# Side-chain substitutions in a minibinder against bacterial Cu-Zn superoxide dismutase

A methionine sits on a short helix of bacterial Cu-Zn superoxide dismutase, offering a flexible, nonpolar side chain at a site made mostly of loops. This enzyme, which converts superoxide to oxygen and hydrogen peroxide, is the target of a helical minibinder of 69 residues.

Target sequence: MKGLPLIVLGVLLGGCATMQAGSPQATADLKNAKGEAVGTVGLWEDANGVRIAAHVRGILAGRHGFHIHAVGKCDPPDFMTAAGHYNPGGKKHGLRSPDGPHAGDLPNLEVGADGTGGLEYVTKLVTLGPGPTSLFDGDGSALVIHANLDDDVTDPTGNSGGRIACGVITRAAAAPRSY

Starting binder sequence: QEEERREEEEERRRFQELLREKLRELFSERLSREDLERLMRAAEENGPTEDGLERFYEVYRAVRRAARR

In silico complex, binder last:
């Protein structure tokens, strides 16, 4: 009497598919100027580009500029060490600019009244693999949340203001986290 | 107001130290006189605002790329 091959098979198939589909290839842990954790970001690359999923907390309600910066350093309190926006193509700022965007330009983060929010977005302007737009060049890269909304048109920053949180983009080890 | 002014002074000090570090990184490269002058002008013309940082880094990146060709 034995017979649990169907149950075992179903569990294995479900577990494998779920784990494989959810594991990011790169992550960033966002911290504010005080070093407090304020969010997580997962990055997945496939043939359609790089999908970026950010979940944040403890951020002032509203819309916030959110960009990939050109250096993988996040020295508090102002995160100037992340350098400028990731821009290997030498273009102007702005997702809606005719002379843009920077490769690192992203839509604004949306943060609700409870201080939580996020973004999910697919970009073809960067890669996690090697190449001229790789986020893992010799300088690395970082994600930065800005104080104000990005107007998506005004060079060089969309008037997004100072840097309120930063996280270095690193290659992920497999981890069971929500993204 | 006093805390805000002190924050601005500290921010300016960190910006000046960052500029000094970036200039030092490029001194090991062979910069043309023109590129050095361009970089120095960018350092003088831009402050620690977000726009100022971005404009400085645009010049810094261009000068570094030219030095490494």
């Amino acid at each position: 009497m034995k017979g649990l091959p169907l149950i075992v098979l179903g569990v294995l198939l479900g577990g494998c598919a779920t784990m494989q589909a959810g594991s990011p290839q790169a992550t960033a842990d966002l911290k504010n100027a005080k070093g407090e954790a304020v969010g997580t970001v997962g990055l997945w690359e496939d043939a359609n580009g790089v999908r970026i999923a950010a979940h944040v907390r403890g951020i002032l309600a509203g819309r916030h500029g959110f960009h990939i910066h050109a250096v993988g350093k996040c020295d508090p309190p102002d995160f100037m060490t992340a350098a400028g926006h990731y821009n290997p193509g030498g273009k102007k700022h702005g997702l809606r600019s005719p002379d843009g965007p920077h490769a690192g330009d992203l839509p604004n983060l949306e943060v609700g009244a409870d201080g939580t929010g996020g973004l999910e977005y697919v970009t073809k302007l960067v890669t996690l693999g090697p190449g001229p737009t790789s986020l893992f060049d010799g300088d690395g890269s970082a994600l930065v949340i800005h104080a104000n909304l990005d107007d998506d048109v005004t060079d060089p920053t969309g008037n997004s203001g100072g840097r309120i949180a930063c996280g270095v983009i690193t290659r992920a080890a497999a981890a069971p986290r929500s993204y | 107001q006093e805390e805000e002014r002190r924050e601005e002074e500290e921010e300016r000090r960190r910006f000046q130290e960052l500029l000094r570090e970036k200039l030092r990184e490029l001194f090991s490269e062979r910069l043309s006189r023109e590129d050095l002058e361009r970089l120095m002008r960018a350092a003088e013309e831009n402050g620690p605002t977000e726009d100022g940082l971005e404009r400085f880094y645009e010049v810094y990146r261009a000068v570094r790329r030219a030095a490494r060709r």

Every structure and every effect on binding described here is computed, not measured.

In the starting model, binder helix 1 lies against target P77, D78 and M80. Helix 3 also reaches M80, along with the segment from A83 to H85, D139, H146 and the loop from P156 to R163. Each variant is made from, and compared with, the best design so far, called the parent sequence.

## Variant 1: R14I

Predicted affinity falls sharply with R14I. In binder helix 1, R14 packs against target P77 and D78 and forms a salt bridge with the aspartate. The shorter, uncharged isoleucine makes no lasting contact with the target. Binder R61 picks up a contact with target N87, but this appears to be poor compensation for the lost ion pair.

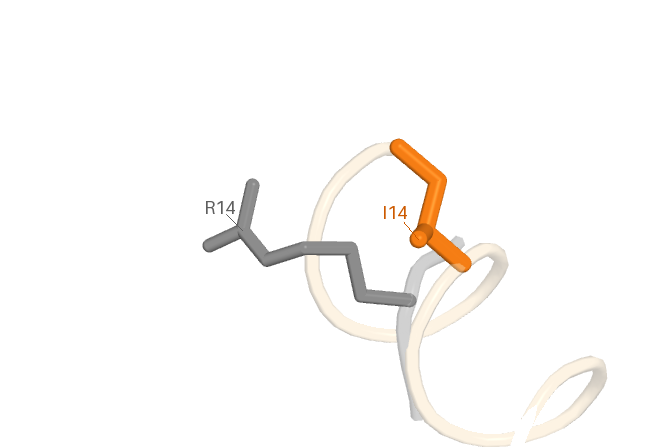
The R14I substitution, with the old binder laid onto the new pose, the old side chain gray and the new one orange; target residues, blue in these close-ups, are too distant to be drawn. Only one of the repeated predictions is pictured each time, with dashes for its possible hydrogen bonds; the text follows the consensus of the predictions, so the two can differ.

## Variant 2: E50M

E50M is predicted to be strongly deleterious. Binder E50, in helix 3, lies against target H146, T157, G161 and R163, forming a salt bridge with the arginine. Methionine has a similar reach but no charge, and the variant cannot be placed reliably on the target. Filling the space is apparently not enough in this polar setting.

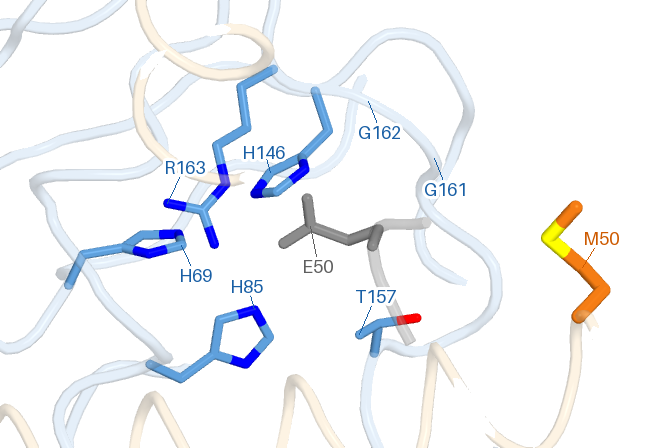
E50M laid onto the parent's pose, near target H146, T157, G161 and R163.

## Variant 3: E11R

With E11R, predicted affinity rises. The original glutamate in helix 1 only grazes target D78 and M80, whereas arginine packs against M80. The substitution also replaces a negative charge near D78 with a positive one, which may help. Elsewhere, binder R61 gains a hydrogen bond to the backbone of target H85, and binder R14 loses its packing against D78. This variant becomes the parent sequence.

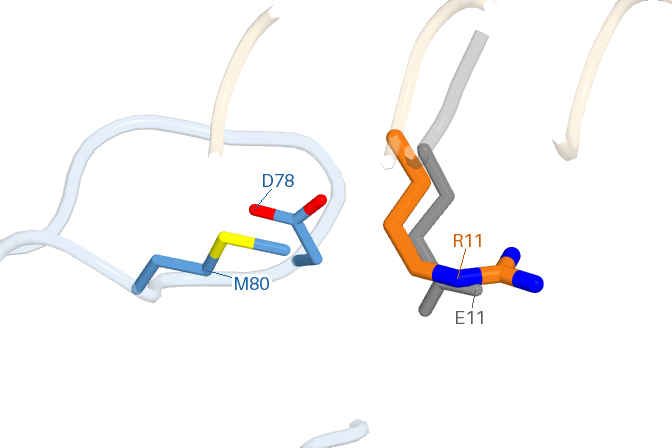
E11R beside target D78 and M80.

## Variant 4: F15R

A large drop in predicted affinity follows F15R. Binder F15, one helical turn beyond position 11, rests on target M80, a favorable pairing of an aromatic ring with a sulfur-containing side chain. With arginine here, the model finds no dependable binding position. A charged group is probably costly within this nonpolar contact.

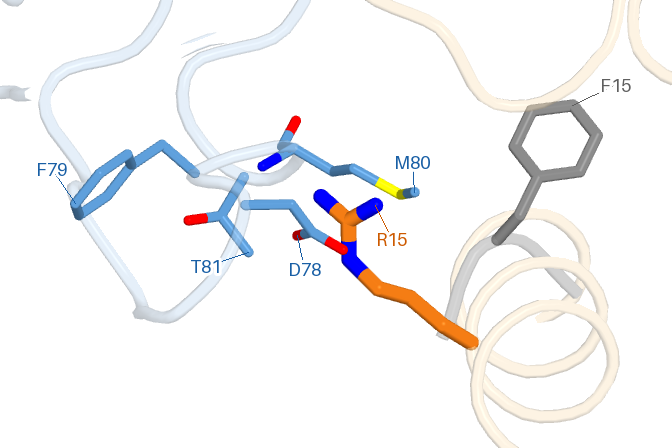
F15R laid onto the parent's pose, beside target D78, F79, M80 and T81.

## Variant 5: E50W and D51Y

Together, E50W and D51Y are predicted to be highly deleterious. In the parent, binder E50 pairs with target R163, while D51 packs on target P156 and hydrogen-bonds to T157. Two bulky aromatic groups replace these carboxylates, and the binder's placement becomes uncertain. Lost polar contacts and crowding are both plausible causes, and the effect cannot be divided between the substitutions.

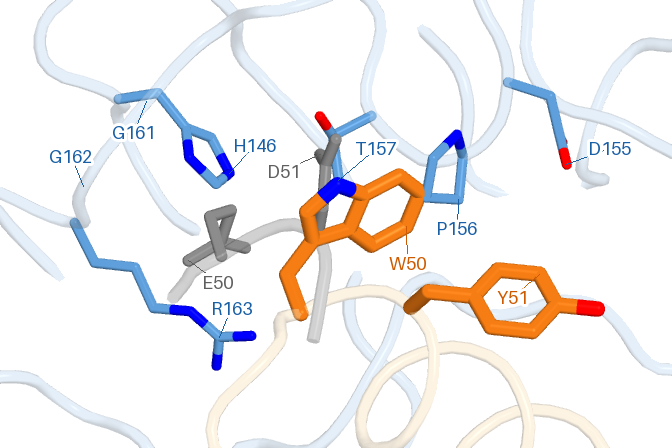
E50W and D51Y laid onto the parent's pose, near target H146, P156, T157 and R163.

## Variant 6: F15L and E54R

Predicted affinity falls steeply when F15L is combined with E54R. Leucine offers less surface than the phenylalanine that covers target M80. In helix 3, binder E54 fits against target G84, H85, P156 and T157 and hydrogen-bonds to the H85 backbone, a niche that the longer, positive arginine may not suit. No reliable complex emerges, and either substitution could be responsible.

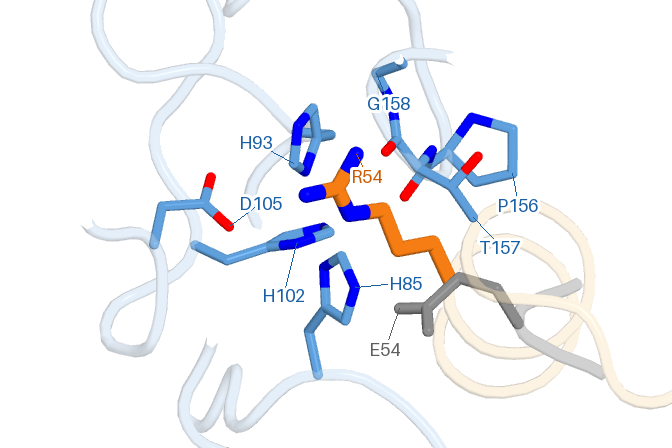
E54R laid onto the parent's pose, near target H85, H102, P156 and T157.

## Variant 7: E50H

E50H is predicted to be deleterious. Histidine touches target G161 and G162 but gives up the glutamate's contacts with H146, T157 and R163, including the salt bridge. Binder Y57 gains a hydrogen bond to the backbone of target M80, while R61 loses its bond to target H85. As with methionine, the missing negative charge is the likely problem.

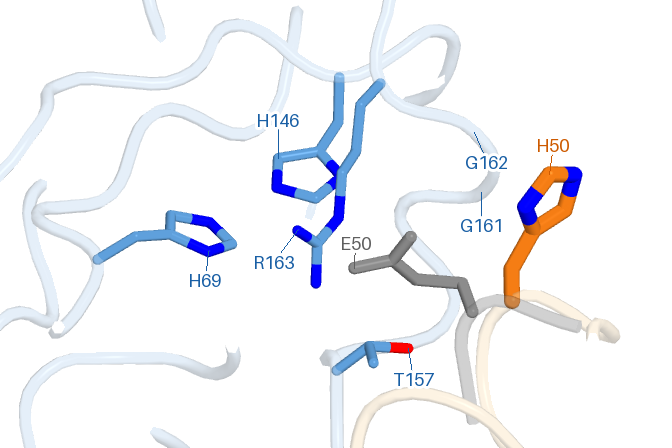
E50H among target H146, T157, G161, G162 and R163.

## Variant 8: E54Q

E54Q is predicted to be beneficial. Glutamine preserves the glutamate's packing against target G84, H85, P156 and T157, as well as its hydrogen bond to the H85 backbone. Binder R61 loses its own bond to that backbone, so the contacts do not explain the gain. One possibility is that a neutral amide is easier to bury here than a carboxylate. The parent sequence now carries E11R and E54Q.

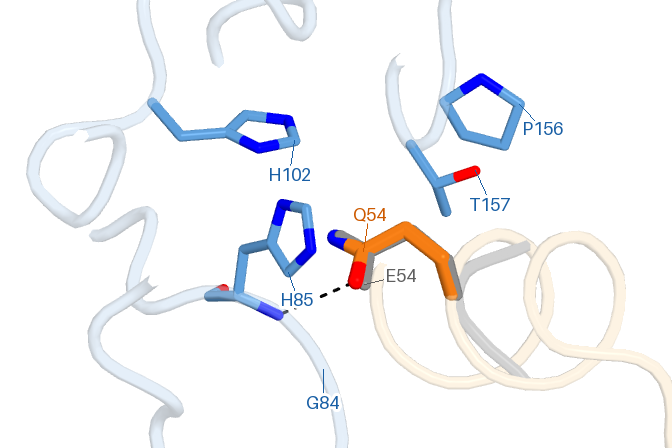
E54Q between target G84, H85, P156 and T157.

## Variant 9: R55T

Predicted affinity falls with R55T. The long side chain of binder R55, in helix 3, packs against target P156, which threonine only brushes. Binder R14 regains its packing on target D78, but that does not rescue the variant. Reduced cover of the proline may contribute, as may the loss of positive charge near target D155.

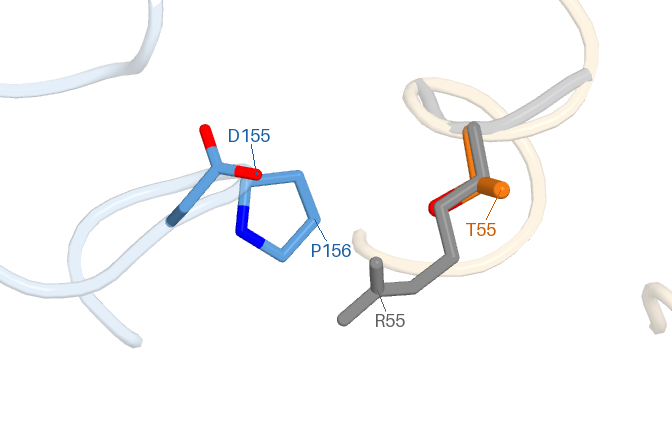
R55T beside target D155 and P156.

## Variant 10: Q54E and R55E

The pair Q54E and R55E lowers predicted affinity greatly. Restoring glutamate at binder position 54 leaves its contacts intact but undoes a favorable substitution. E55 still packs on target P156, yet brings a negative charge close to target D155. The drop exceeds what reversing E54Q alone would suggest, so repulsion at position 55 probably adds to it.

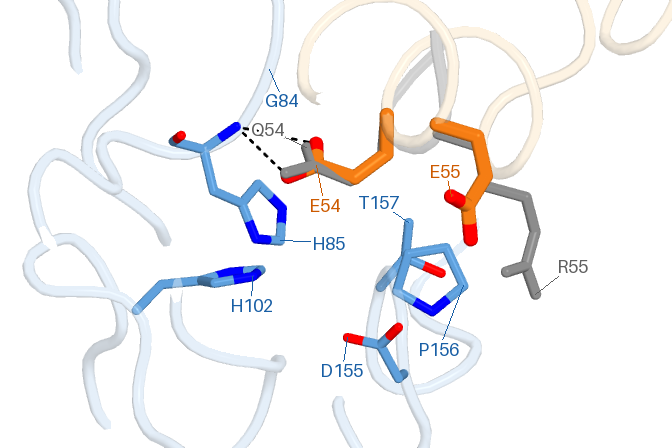
Q54E and R55E near target H85, D155, P156 and T157.

## Variant 11: A42L

A42L is predicted to be severely deleterious. Position 42 lies in binder helix 2, and neither alanine nor leucine has a persistent contact with the target, so interface contacts offer no explanation. The larger side chain may disturb the packing of the binder's own helices.

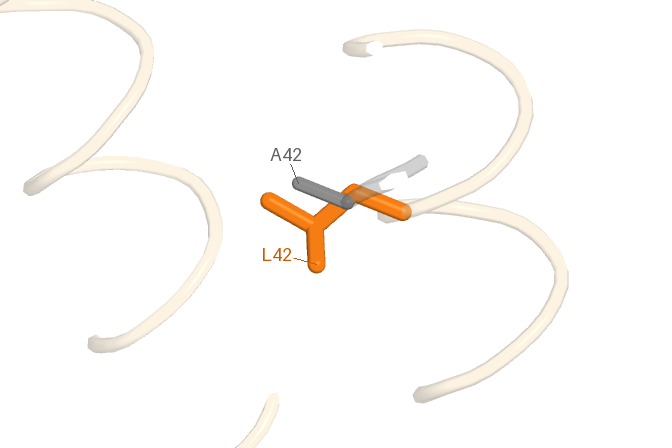
A42L, with no target residue near enough to be drawn.

## Variant 12: E58Y and R64Y

When E58Y and R64Y enter helix 3 together, predicted affinity falls. In the parent, binder E58 packs against and hydrogen-bonds to target N87. Y58 instead hydrogen-bonds to target H102 and D155 and packs against both and P156. Binder Q54 also gains contact with H102, and R61 bonds to the backbone of target P88.

Y64, however, loses the salt bridge that R64 makes with target D139 and finds no replacement. That loss may outweigh the new contacts, although neither substitution is tested alone.

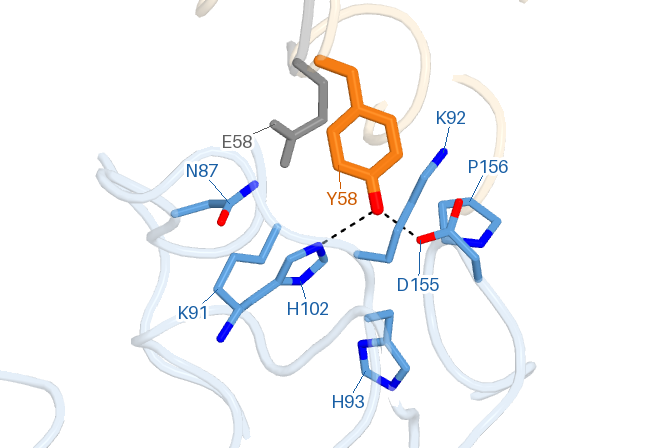
E58Y near target N87, H102, D155 and P156.

## Variant 13: D51I

A fall in predicted affinity accompanies D51I. Isoleucine keeps the aspartate's packing on target P156 but cannot supply its hydrogen bond to T157, and binder R55 loses contact with P156. A polar side chain seems to suit this loop better than a branched hydrocarbon.

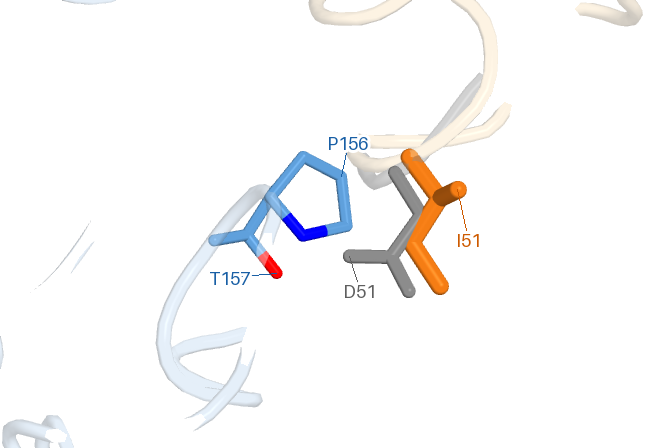
D51I beside target P156 and T157.

## Variant 14: R65M

R65M is predicted to be neutral. Near the end of binder helix 3, arginine and methionine alike make only glancing contact with target P88, which probably explains why the charge matters little. The parent sequence is retained.

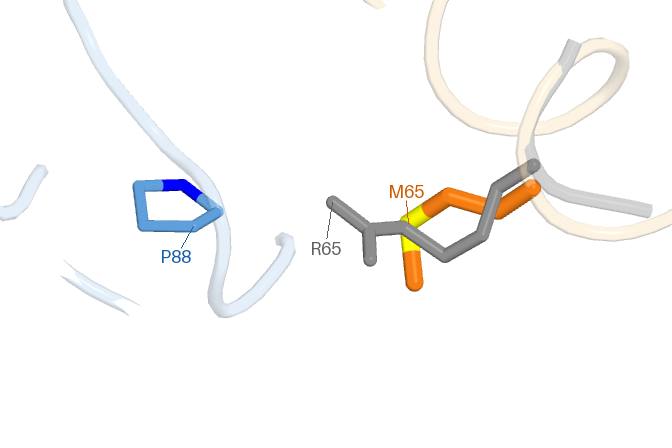
R65M beside target P88.

## Variant 15: K22F and L36K

Predicted affinity rises with K22F and L36K. In binder helix 1, K22 only skims target V71, whereas F22 packs against target A83. Binder L18 also gains contact with target T81. Position 36, in helix 2, stays clear of the target with either side chain. Broader nonpolar packing is a plausible explanation, but an indirect contribution from L36K cannot be excluded. Both substitutions enter the parent sequence.

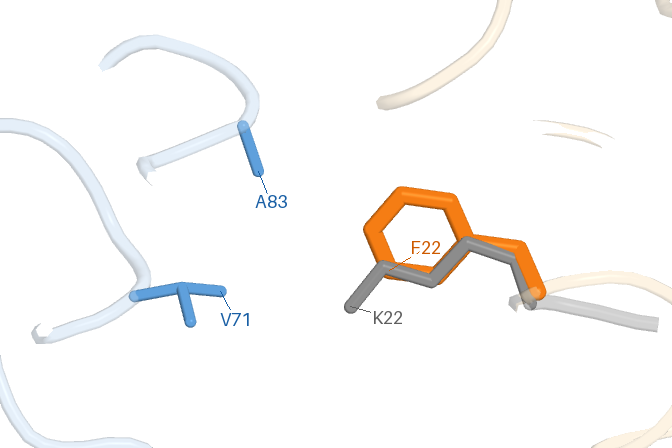
K22F near target V71 and A83.

## Variant 16: E50D

Predicted affinity is essentially unchanged by E50D. Although shorter than glutamate, aspartate keeps the salt bridge with target R163, packs on T157 and G161, and hydrogen-bonds to H146. Alongside the other substitutions at binder position 50, this suggests that the carboxylate matters more than its exact reach. The parent keeps E50.

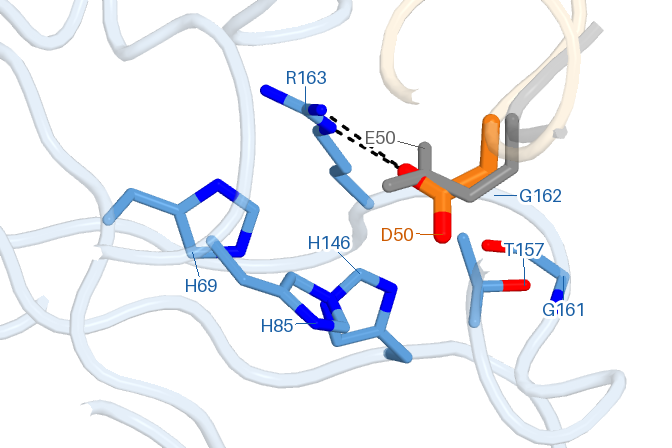
E50D among target H146, T157, G161 and R163.

## The final design and what the target asks of a binder

The best design is variant 15, which carries E11R, K22F, L36K and E54Q. Its interface is modelled with confidence, and its predicted affinity is far above that of the starting binder.

Final binder sequence: QEEERREEEERRRRFQELLREFLRELFSERLSREDKERLMRAAEENGPTEDGLQRFYEVYRAVRRAARR

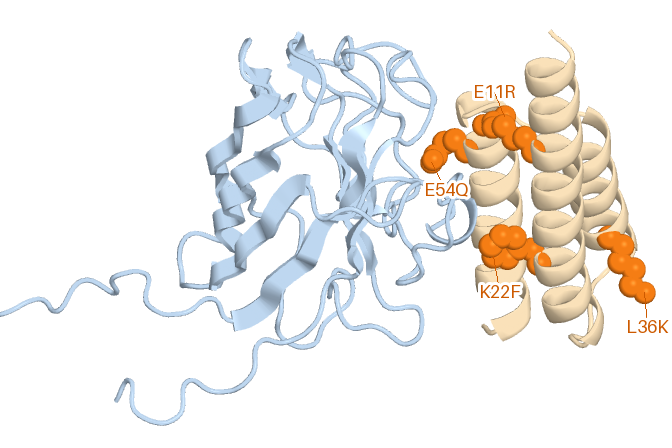
The final complex, with the target pale blue, the binder pale orange and the side chains that differ from the start shown as orange spheres.

The predictions favor nonpolar cover over target M80, T81 and A83. Binder F15, L18 and L53 meet the methionine, L18 also reaches T81, and F22 and Y57 lie on A83. Arginine is preferred to glutamate at binder position 11, although its M80 contact is not evident in the final model.

Around this patch, the models favor complementary charges: a carboxylate at binder position 50 for target R163, arginine at 14 for D78 and, less certainly, arginine at 64 for D139. The P156 and T157 loop is best served by a hydrogen-bonding residue such as aspartate at binder position 51 and a long, positive side chain at 55. Neutral glutamine suits position 54, against the target H85 backbone.

The predictions argue against removing those salt bridges, putting arginine at binder position 15, placing an acid at 55 beside target D155, or enlarging binder A42 to leucine, even though it lies outside the interface.